A nanobody against a Lysobacter heavy-metal-associated domain

The surface covered by this nanobody was mostly helical, rich in alanine, valine and serine, and bordered by a short stretch of loop. It belonged to a heavy-metal-associated domain-containing protein from Lysobacter, and the sequence used may be just one domain of that protein. All structures and binding outcomes here were computed predictions, and none was measured at the bench.

The target sequence: MEFTIPVFRPDPDLDRIGEVLRSVDPAAVVDLHDGRLRVAGAFDLPSLVAALGAAGHEVALDQVSQLPSVCCGSCSG

The starting nanobody: QLQLVESGGGLVQAGGSMRLSCAASRNIINLNVGWHRQAPGKQRELVAKIFYAVTAYADSVKGRFTISRDNTKNTVYLQMNSLKVEDTAVYYCAAWDYILRRTYWGQGTQVTVSS

Predicted structure:
């Protein structure tokens, strides 16, 4: 699953965020793309928001965009 | 509706060790759980917190105190070693819910360190 999260500061601590995310899902990946965080991993929204908050990046549930699961390749048009 | 129950407090000699427990009434897996303390005449301060395997400690206790959790018992522990008189305080268990923006507190347990 992939998620997009807004960034309100110019230089988020990706090392810290990644460390906390991987404590929840060891295969989790985070990067910064076009001023937003992209997170890939096995999260539900409550666990992702909790992990981001524990890393110091507080966001609301409705600020997190979850990309739909793509089953056919043409659904994302 | 989360209840936190502290135990393990009491009187201990300086240089000694003590373990505090915080038992939760339900699953706390997505909560940030921690210990705070307040000495007479002082502001309440964070001592340690834990989220999954990630921990943080106040500088004043680093290297002496260890926070841990037992997933099967919904319990968080604070192991306190090399205790000093200045560690004397009421210790509170607290849990943060980032979704509900709500803090839950226990009733506190007294820790007294005699020299």
């Amino acid at each position: 699953m992939e998620f997009t999260i807004p960034v309100f500061r110019p230089d988020p601590d990706l090392d810290r965020i990644g460390e906390v995310l991987r404590s929840v899902d060891p295969a989790a990946v985070v990067d910064l793309h076009d001023g937003r965080l992209r997170v890939a991993g096995a999260f539900d929204l409550p666990s992702l928001v909790a992990a981001l908050g524990a890393a110091g990046h507080e966001v609301a549930l409705d600020q997190v965009s979850q990309l739909p699961s793509v089953c056919c390749g043409s659904c994302s048009g | 509706q989360l209840q936190l129950v502290e135990s393990g407090g009491g009187l201990v000699q300086a240089g000694g060790s003590m373990r505090l427990s915080c038992a939760a009434s339900r699953n706390i897996i997505n909560l940030n759980v921690g210990w705070h303390r307040q000495a007479p005449g002082k502001q309440r301060e964070l001592v340690a917190k834990i989220f999954y395997a990630v921990t943080a400690y106040a500088d004043s206790v680093k290297g002496r105190f260890t926070i841990s959790r037992d997933n099967t018992k919904n319990t968080v522990y604070l192991q306190m070693n090399s205790l000093k008189v200045e560690d004397t305080a009421v210790y509170y268990c607290a849990a943060w819910d980032y979704i509900l923006r709500r803090t839950y507190w226990g009733q506190g347990t007294q820790v007294t360190v005699s020299s």

Residues are numbered sequentially along each chain, not by an antibody scheme. In the starting model, the binder's CDR2 lay across the target helices carrying V20 and A50, while CDR1 and CDR3 also met the latter helix. Each mutant carried one swap in the binder and was compared with the reference, meaning the best design up to that point, initially the starting nanobody.

The first mutant was Y52F, in CDR2, where the tyrosine rested against S23 and V24 of the target. It ranked far lower than the reference, and the nanobody could no longer be placed on the target with confidence. Only a hydroxyl had been removed, so that group probably mattered, perhaps by giving the ring a polar tip toward solvent, although the contacts showed no specific hydrogen bond.

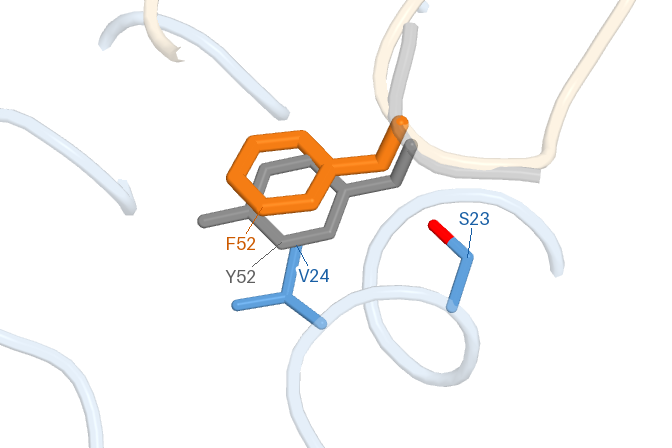
Y52F beside target S23 and V24, with the old side chain in gray, the new one in orange and the target residues in blue. Here and below, any dashes link polar atoms that lie close in one sampled model; the discussion ignores those that don't recur across predictions.

In CDR1, N30T replaced an asparagine that lay against target S47. This mutant was a poorer predicted binder, and its position on the target was uncertain. Threonine is also small and polar, but it branches close to the backbone and lacks the amide, and either difference may have spoiled the fit.

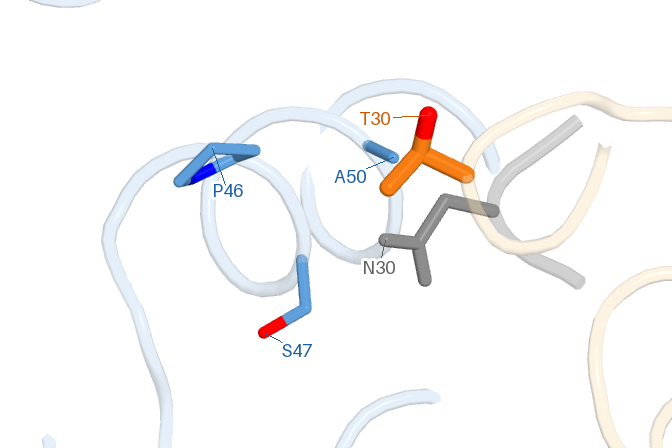
N30T with target P46, S47 and A50.

I99V shortened a CDR3 isoleucine that sat on a hydrophobic patch formed by target P46, V49 and L61. The ranking hardly moved, and the reference was kept. Valine reached the same residues, which suggested that the patch was satisfied by a branched aliphatic group and had little use for the extra carbon.

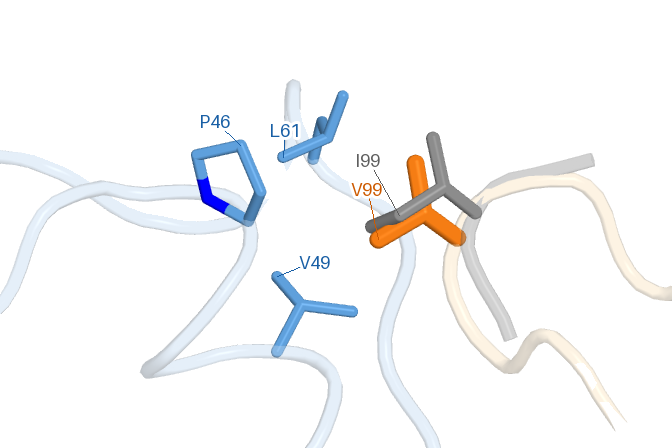
I99V with target P46, V49 and L61.

F51Y added a hydroxyl to the CDR2 phenylalanine that lay among target V20, V24, A50, A51 and A54. The modelled interface deteriorated sharply, leaving no reliable arrangement of the complex. Those valine and alanine side chains offer nothing to hydrogen-bond with, so the hydroxyl would probably have been crowded or buried without a partner.

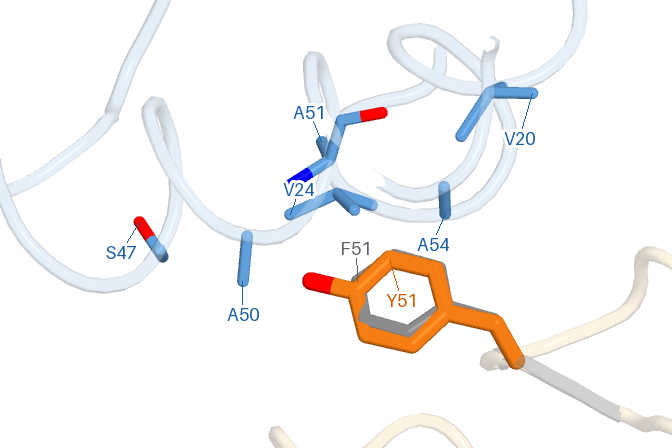
F51Y laid onto the earlier design's pose, with target V20, V24, S47, A50, A51 and A54.

F51M put a flexible thioether in place of the same ring, between the same valines and alanines. It too ranked far below the reference, with no trustworthy docking. Since methionine is nonpolar, hydrophobicity alone was apparently insufficient. Taken with the tyrosine result, this pointed to a site that favored the flat, rigid shape of an unsubstituted phenyl ring.

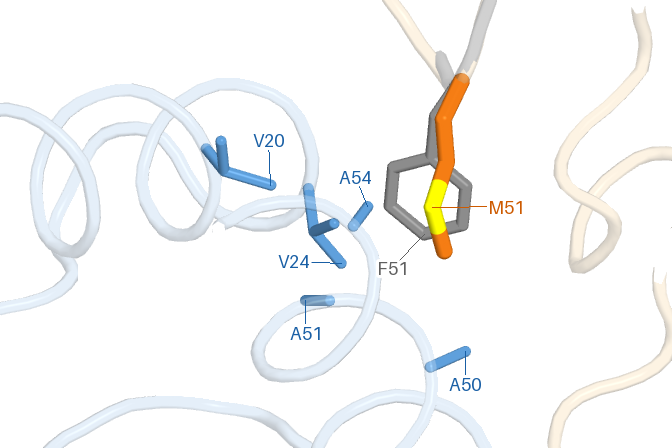
F51M superposed on the earlier design's pose, with target V20, V24, A50, A51 and A54.

Further along CDR2, A53S altered an alanine that only grazed target S23. The result was a much poorer predicted binder whose placement could not be trusted. So slight a contact did not explain so large an effect. The hydroxyl may have disturbed the turn that presents the binder's F51 and Y52, but that is conjecture.

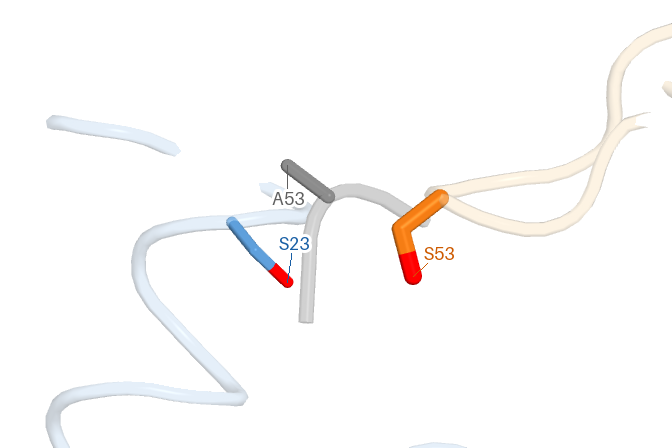
A53S next to target S23.

N30F returned to the asparagine beside target S47, this time with a large aromatic side chain. The mutant ranked far lower, and no convincing complex emerged. A phenyl ring may have been too bulky for that spot, or a poor substitute for a polar group next to a serine.

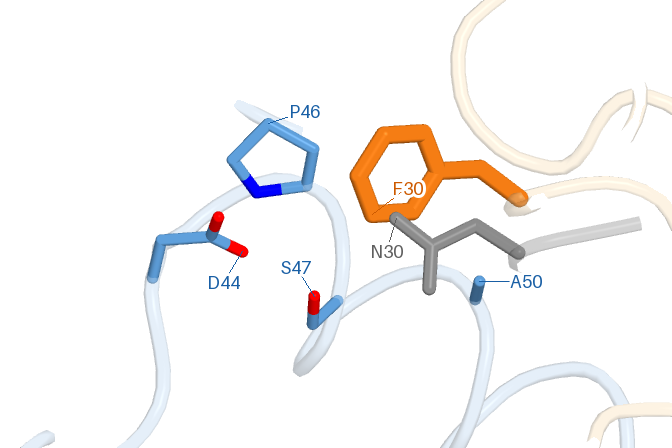
N30F with target D44, P46, S47 and A50.

N30D kept the shape of the asparagine at target S47 while turning its amide into a carboxylate. Predicted binding fell steeply, and the binding geometry was again unresolved. The negative charge may have been repelled by nearby target D44. More generally, threonine, phenylalanine and aspartate all lack the neutral amide, and its loss was the simplest explanation common to them.

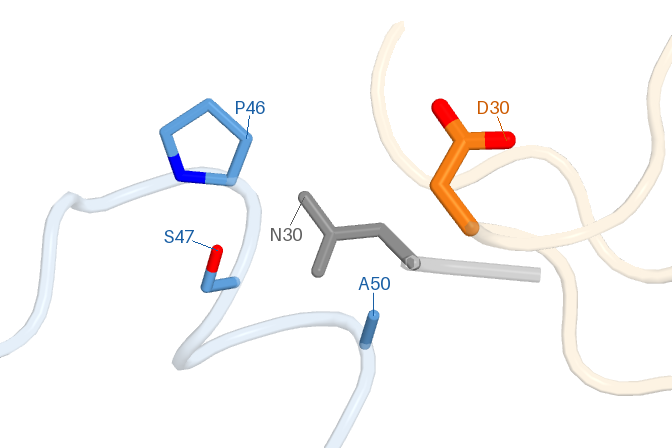
N30D with target P46, S47 and A50.

In CDR3, Y98Q exchanged a tyrosine that lay over target A50, G53 and A54. The modelled interface deteriorated badly, to the point that no new contacts could be assigned. Glycine and alanine leave a flat stretch on a helix, which a ring can cover well and a slender, polar glutamine probably could not.

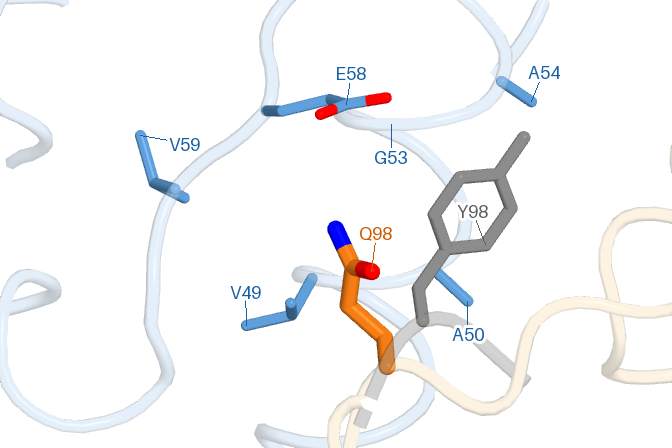
Y98Q with target V49, A50, G53, A54, E58 and V59.

Y52L placed an aliphatic side chain where the tyrosine had met target S23 and V24. This mutant came out far below the reference and had no dependable orientation on the target. Leucine and phenylalanine are both wholly nonpolar, so a greasy contact with V24 seemed to be only part of what the tyrosine supplied.

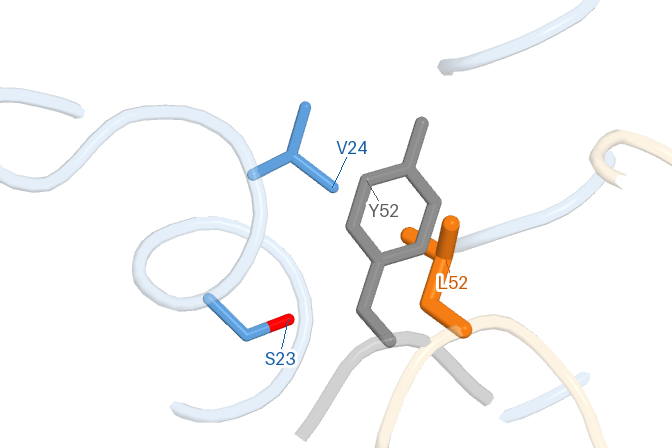
Y52L with target S23 and V24.

A56D introduced an acid at a CDR2 alanine that had no consistent contact with the target. It ranked higher and became the reference. The aspartate formed a salt bridge with target R16, and elsewhere the binder's Y98 came into contact with target E58. The gain most likely came from the new charge pair, which extended the interface while leaving its hydrophobic residues in place.

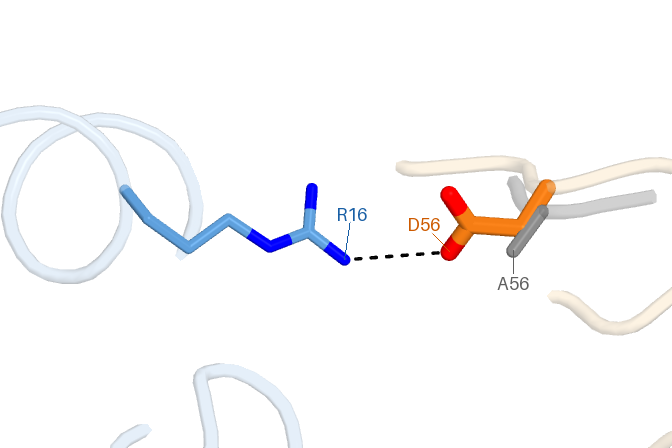
A56D with target R16.

On that background, N32E changed a CDR1 asparagine that just brushed target A54. The modelled interface improved, and the swap was carried forward with A56D. The glutamate itself still only skimmed target A54, but the binder's V54 now leaned on target E19. A small shift in how the nanobody sat may have been responsible, since the glutamate's own contacts did not account for the gain.

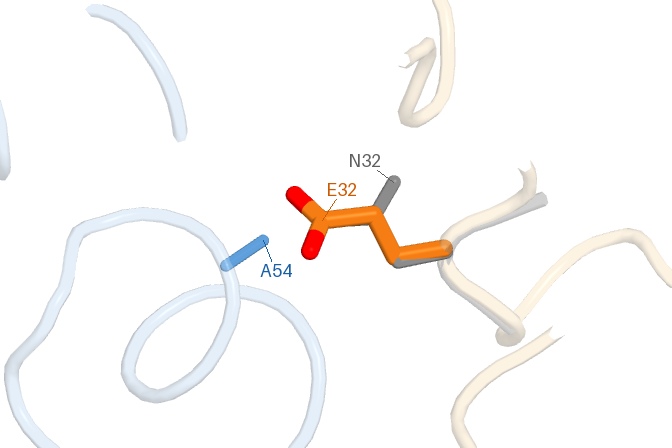
N32E with target A54.

I99V was then made in the reference carrying N32E/A56D, where the isoleucine still covered target P46, V49 and L61. Predicted binding was essentially unchanged, and isoleucine stayed. Valine held the same patch, although the contact between binder V54 and target E19 disappeared. That loss had no evident cost, which argued against this contact being the whole reason for the N32E gain.

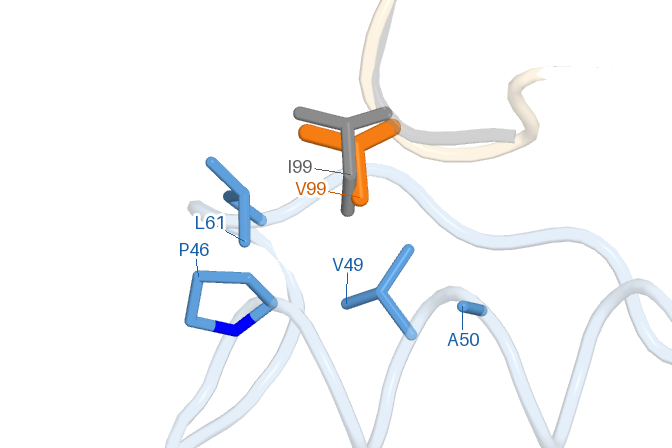
I99V with target P46, V49, A50 and L61.

Y52W enlarged the aromatic residue lying against target S23 and V24. The mutant ranked lower and was set aside. Tryptophan still reached both residues, so the contacts gave no clear cause. Like tyrosine, it combines a ring with a polar group, but its greater width and differently placed hydrogen-bond donor may have suited the site less well.

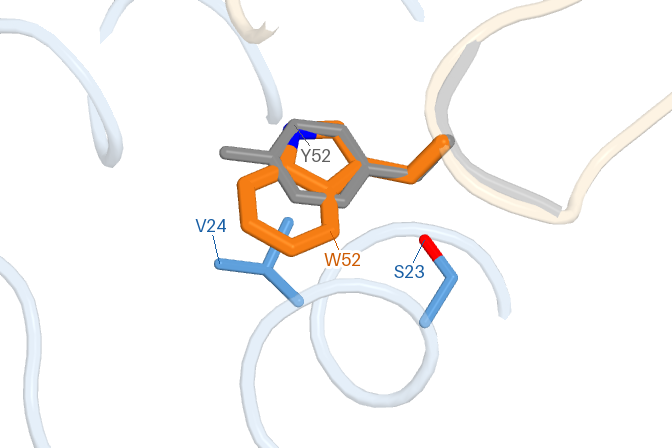
Y52W with target S23 and V24.

R101L removed the charge from a CDR3 arginine that made glancing contact with the target loop at E58, V59 and A60. It ranked about level with the reference and was not adopted. Leucine retained only a faint touch on E58. The arginine had apparently contributed little, despite having an opposite charge nearby.

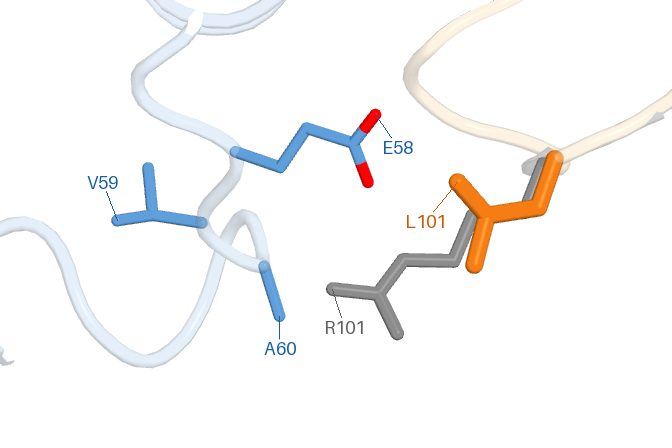
R101L with target E58, V59 and A60.

Y98F took the hydroxyl off the CDR3 tyrosine, which in the current reference contacted target G53, A54 and E58. The mutant was neither a better nor a poorer predicted binder, so tyrosine remained. Phenylalanine kept those contacts and also reached target A50. Set beside Y98Q, this suggested that the ring did the work here, whereas the same swap at binder position 52 had been very costly.

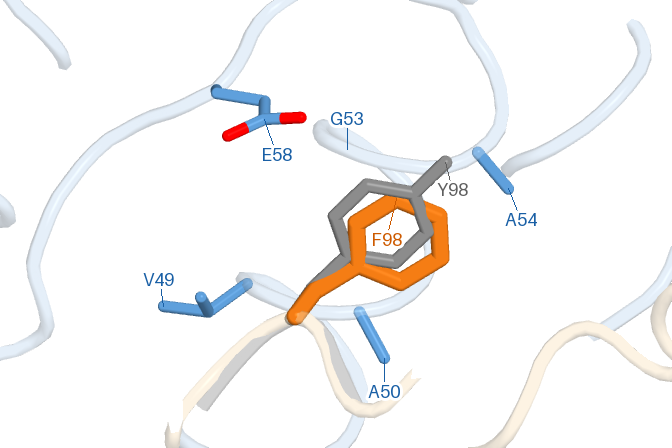
Y98F with target V49, A50, G53, A54 and E58.

W96R put a positive charge in place of a CDR3 tryptophan that made no sustained contact with the target. This was a better predicted binder, and it took over as the reference. The arginine formed a salt bridge with target E58. Position 96 presumably aimed the long side chain at the carboxylate in a way that position 101 did not, although removing the tryptophan could also have helped.

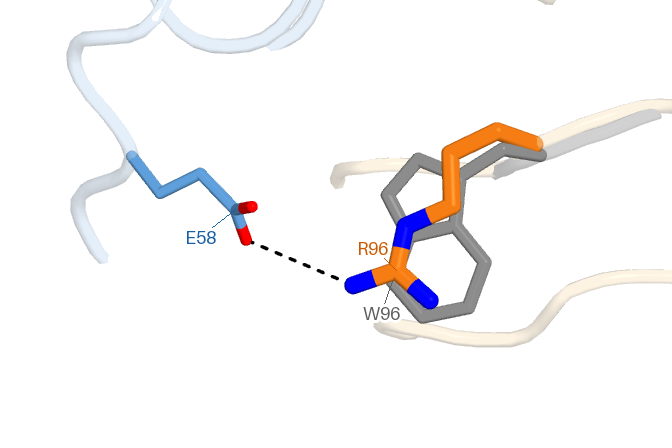
W96R with target E58.

The best design overall was N32E/A56D/W96R, which ranked far higher than the starting nanobody and had a confidently modelled interface.

Its sequence: QLQLVESGGGLVQAGGSMRLSCAASRNIINLEVGWHRQAPGKQRELVAKIFYAVTDYADSVKGRFTISRDNTKNTVYLQMNSLKVEDTAVYYCAARDYILRRTYWGQGTQVTVSS

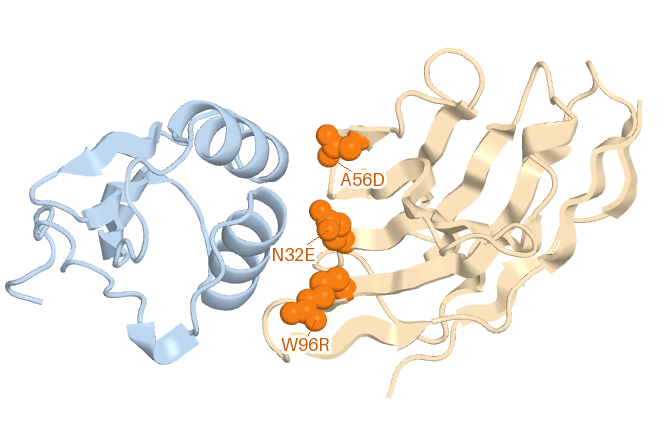
The whole final complex, with the target in pale blue, the binder in pale orange and the side chains of N32E/A56D/W96R as orange spheres.

For this target, the predictions favored a binder that laid aromatic rings over the small side chains of the helices. At the center was binder F51, a plain phenyl ring among target V20, V24, A50, A51 and A54. Binder position 52 did best with tyrosine against target S23 and V24, while position 98 accepted tyrosine or phenylalanine over target G53 and A54. Position 99 took either isoleucine or valine on the target's P46, V49 and L61 patch. A neutral asparagine was preferred at binder position 30, beside target S47 and A50, and alanine was preferred to serine at binder position 53.

Around that core, the predictions favored complementary charges, with an aspartate at binder position 56 for target R16 and an arginine at 96 for target E58. Glutamate at binder position 32 also helped and lay against target A54 in the final model, though its role remained unclear. Binder K49 sat close to the like charge of target R16, a possible liability that no mutant tested.

The changes to avoid, as modelled, were losing the ring at binder position 51 or 98, adding a hydroxyl at 51 or 53, and replacing Y52 or N30, even with a close chemical relative. Predicted binding was best served by preserving the close-fitting core and placing suitable charges at its rim.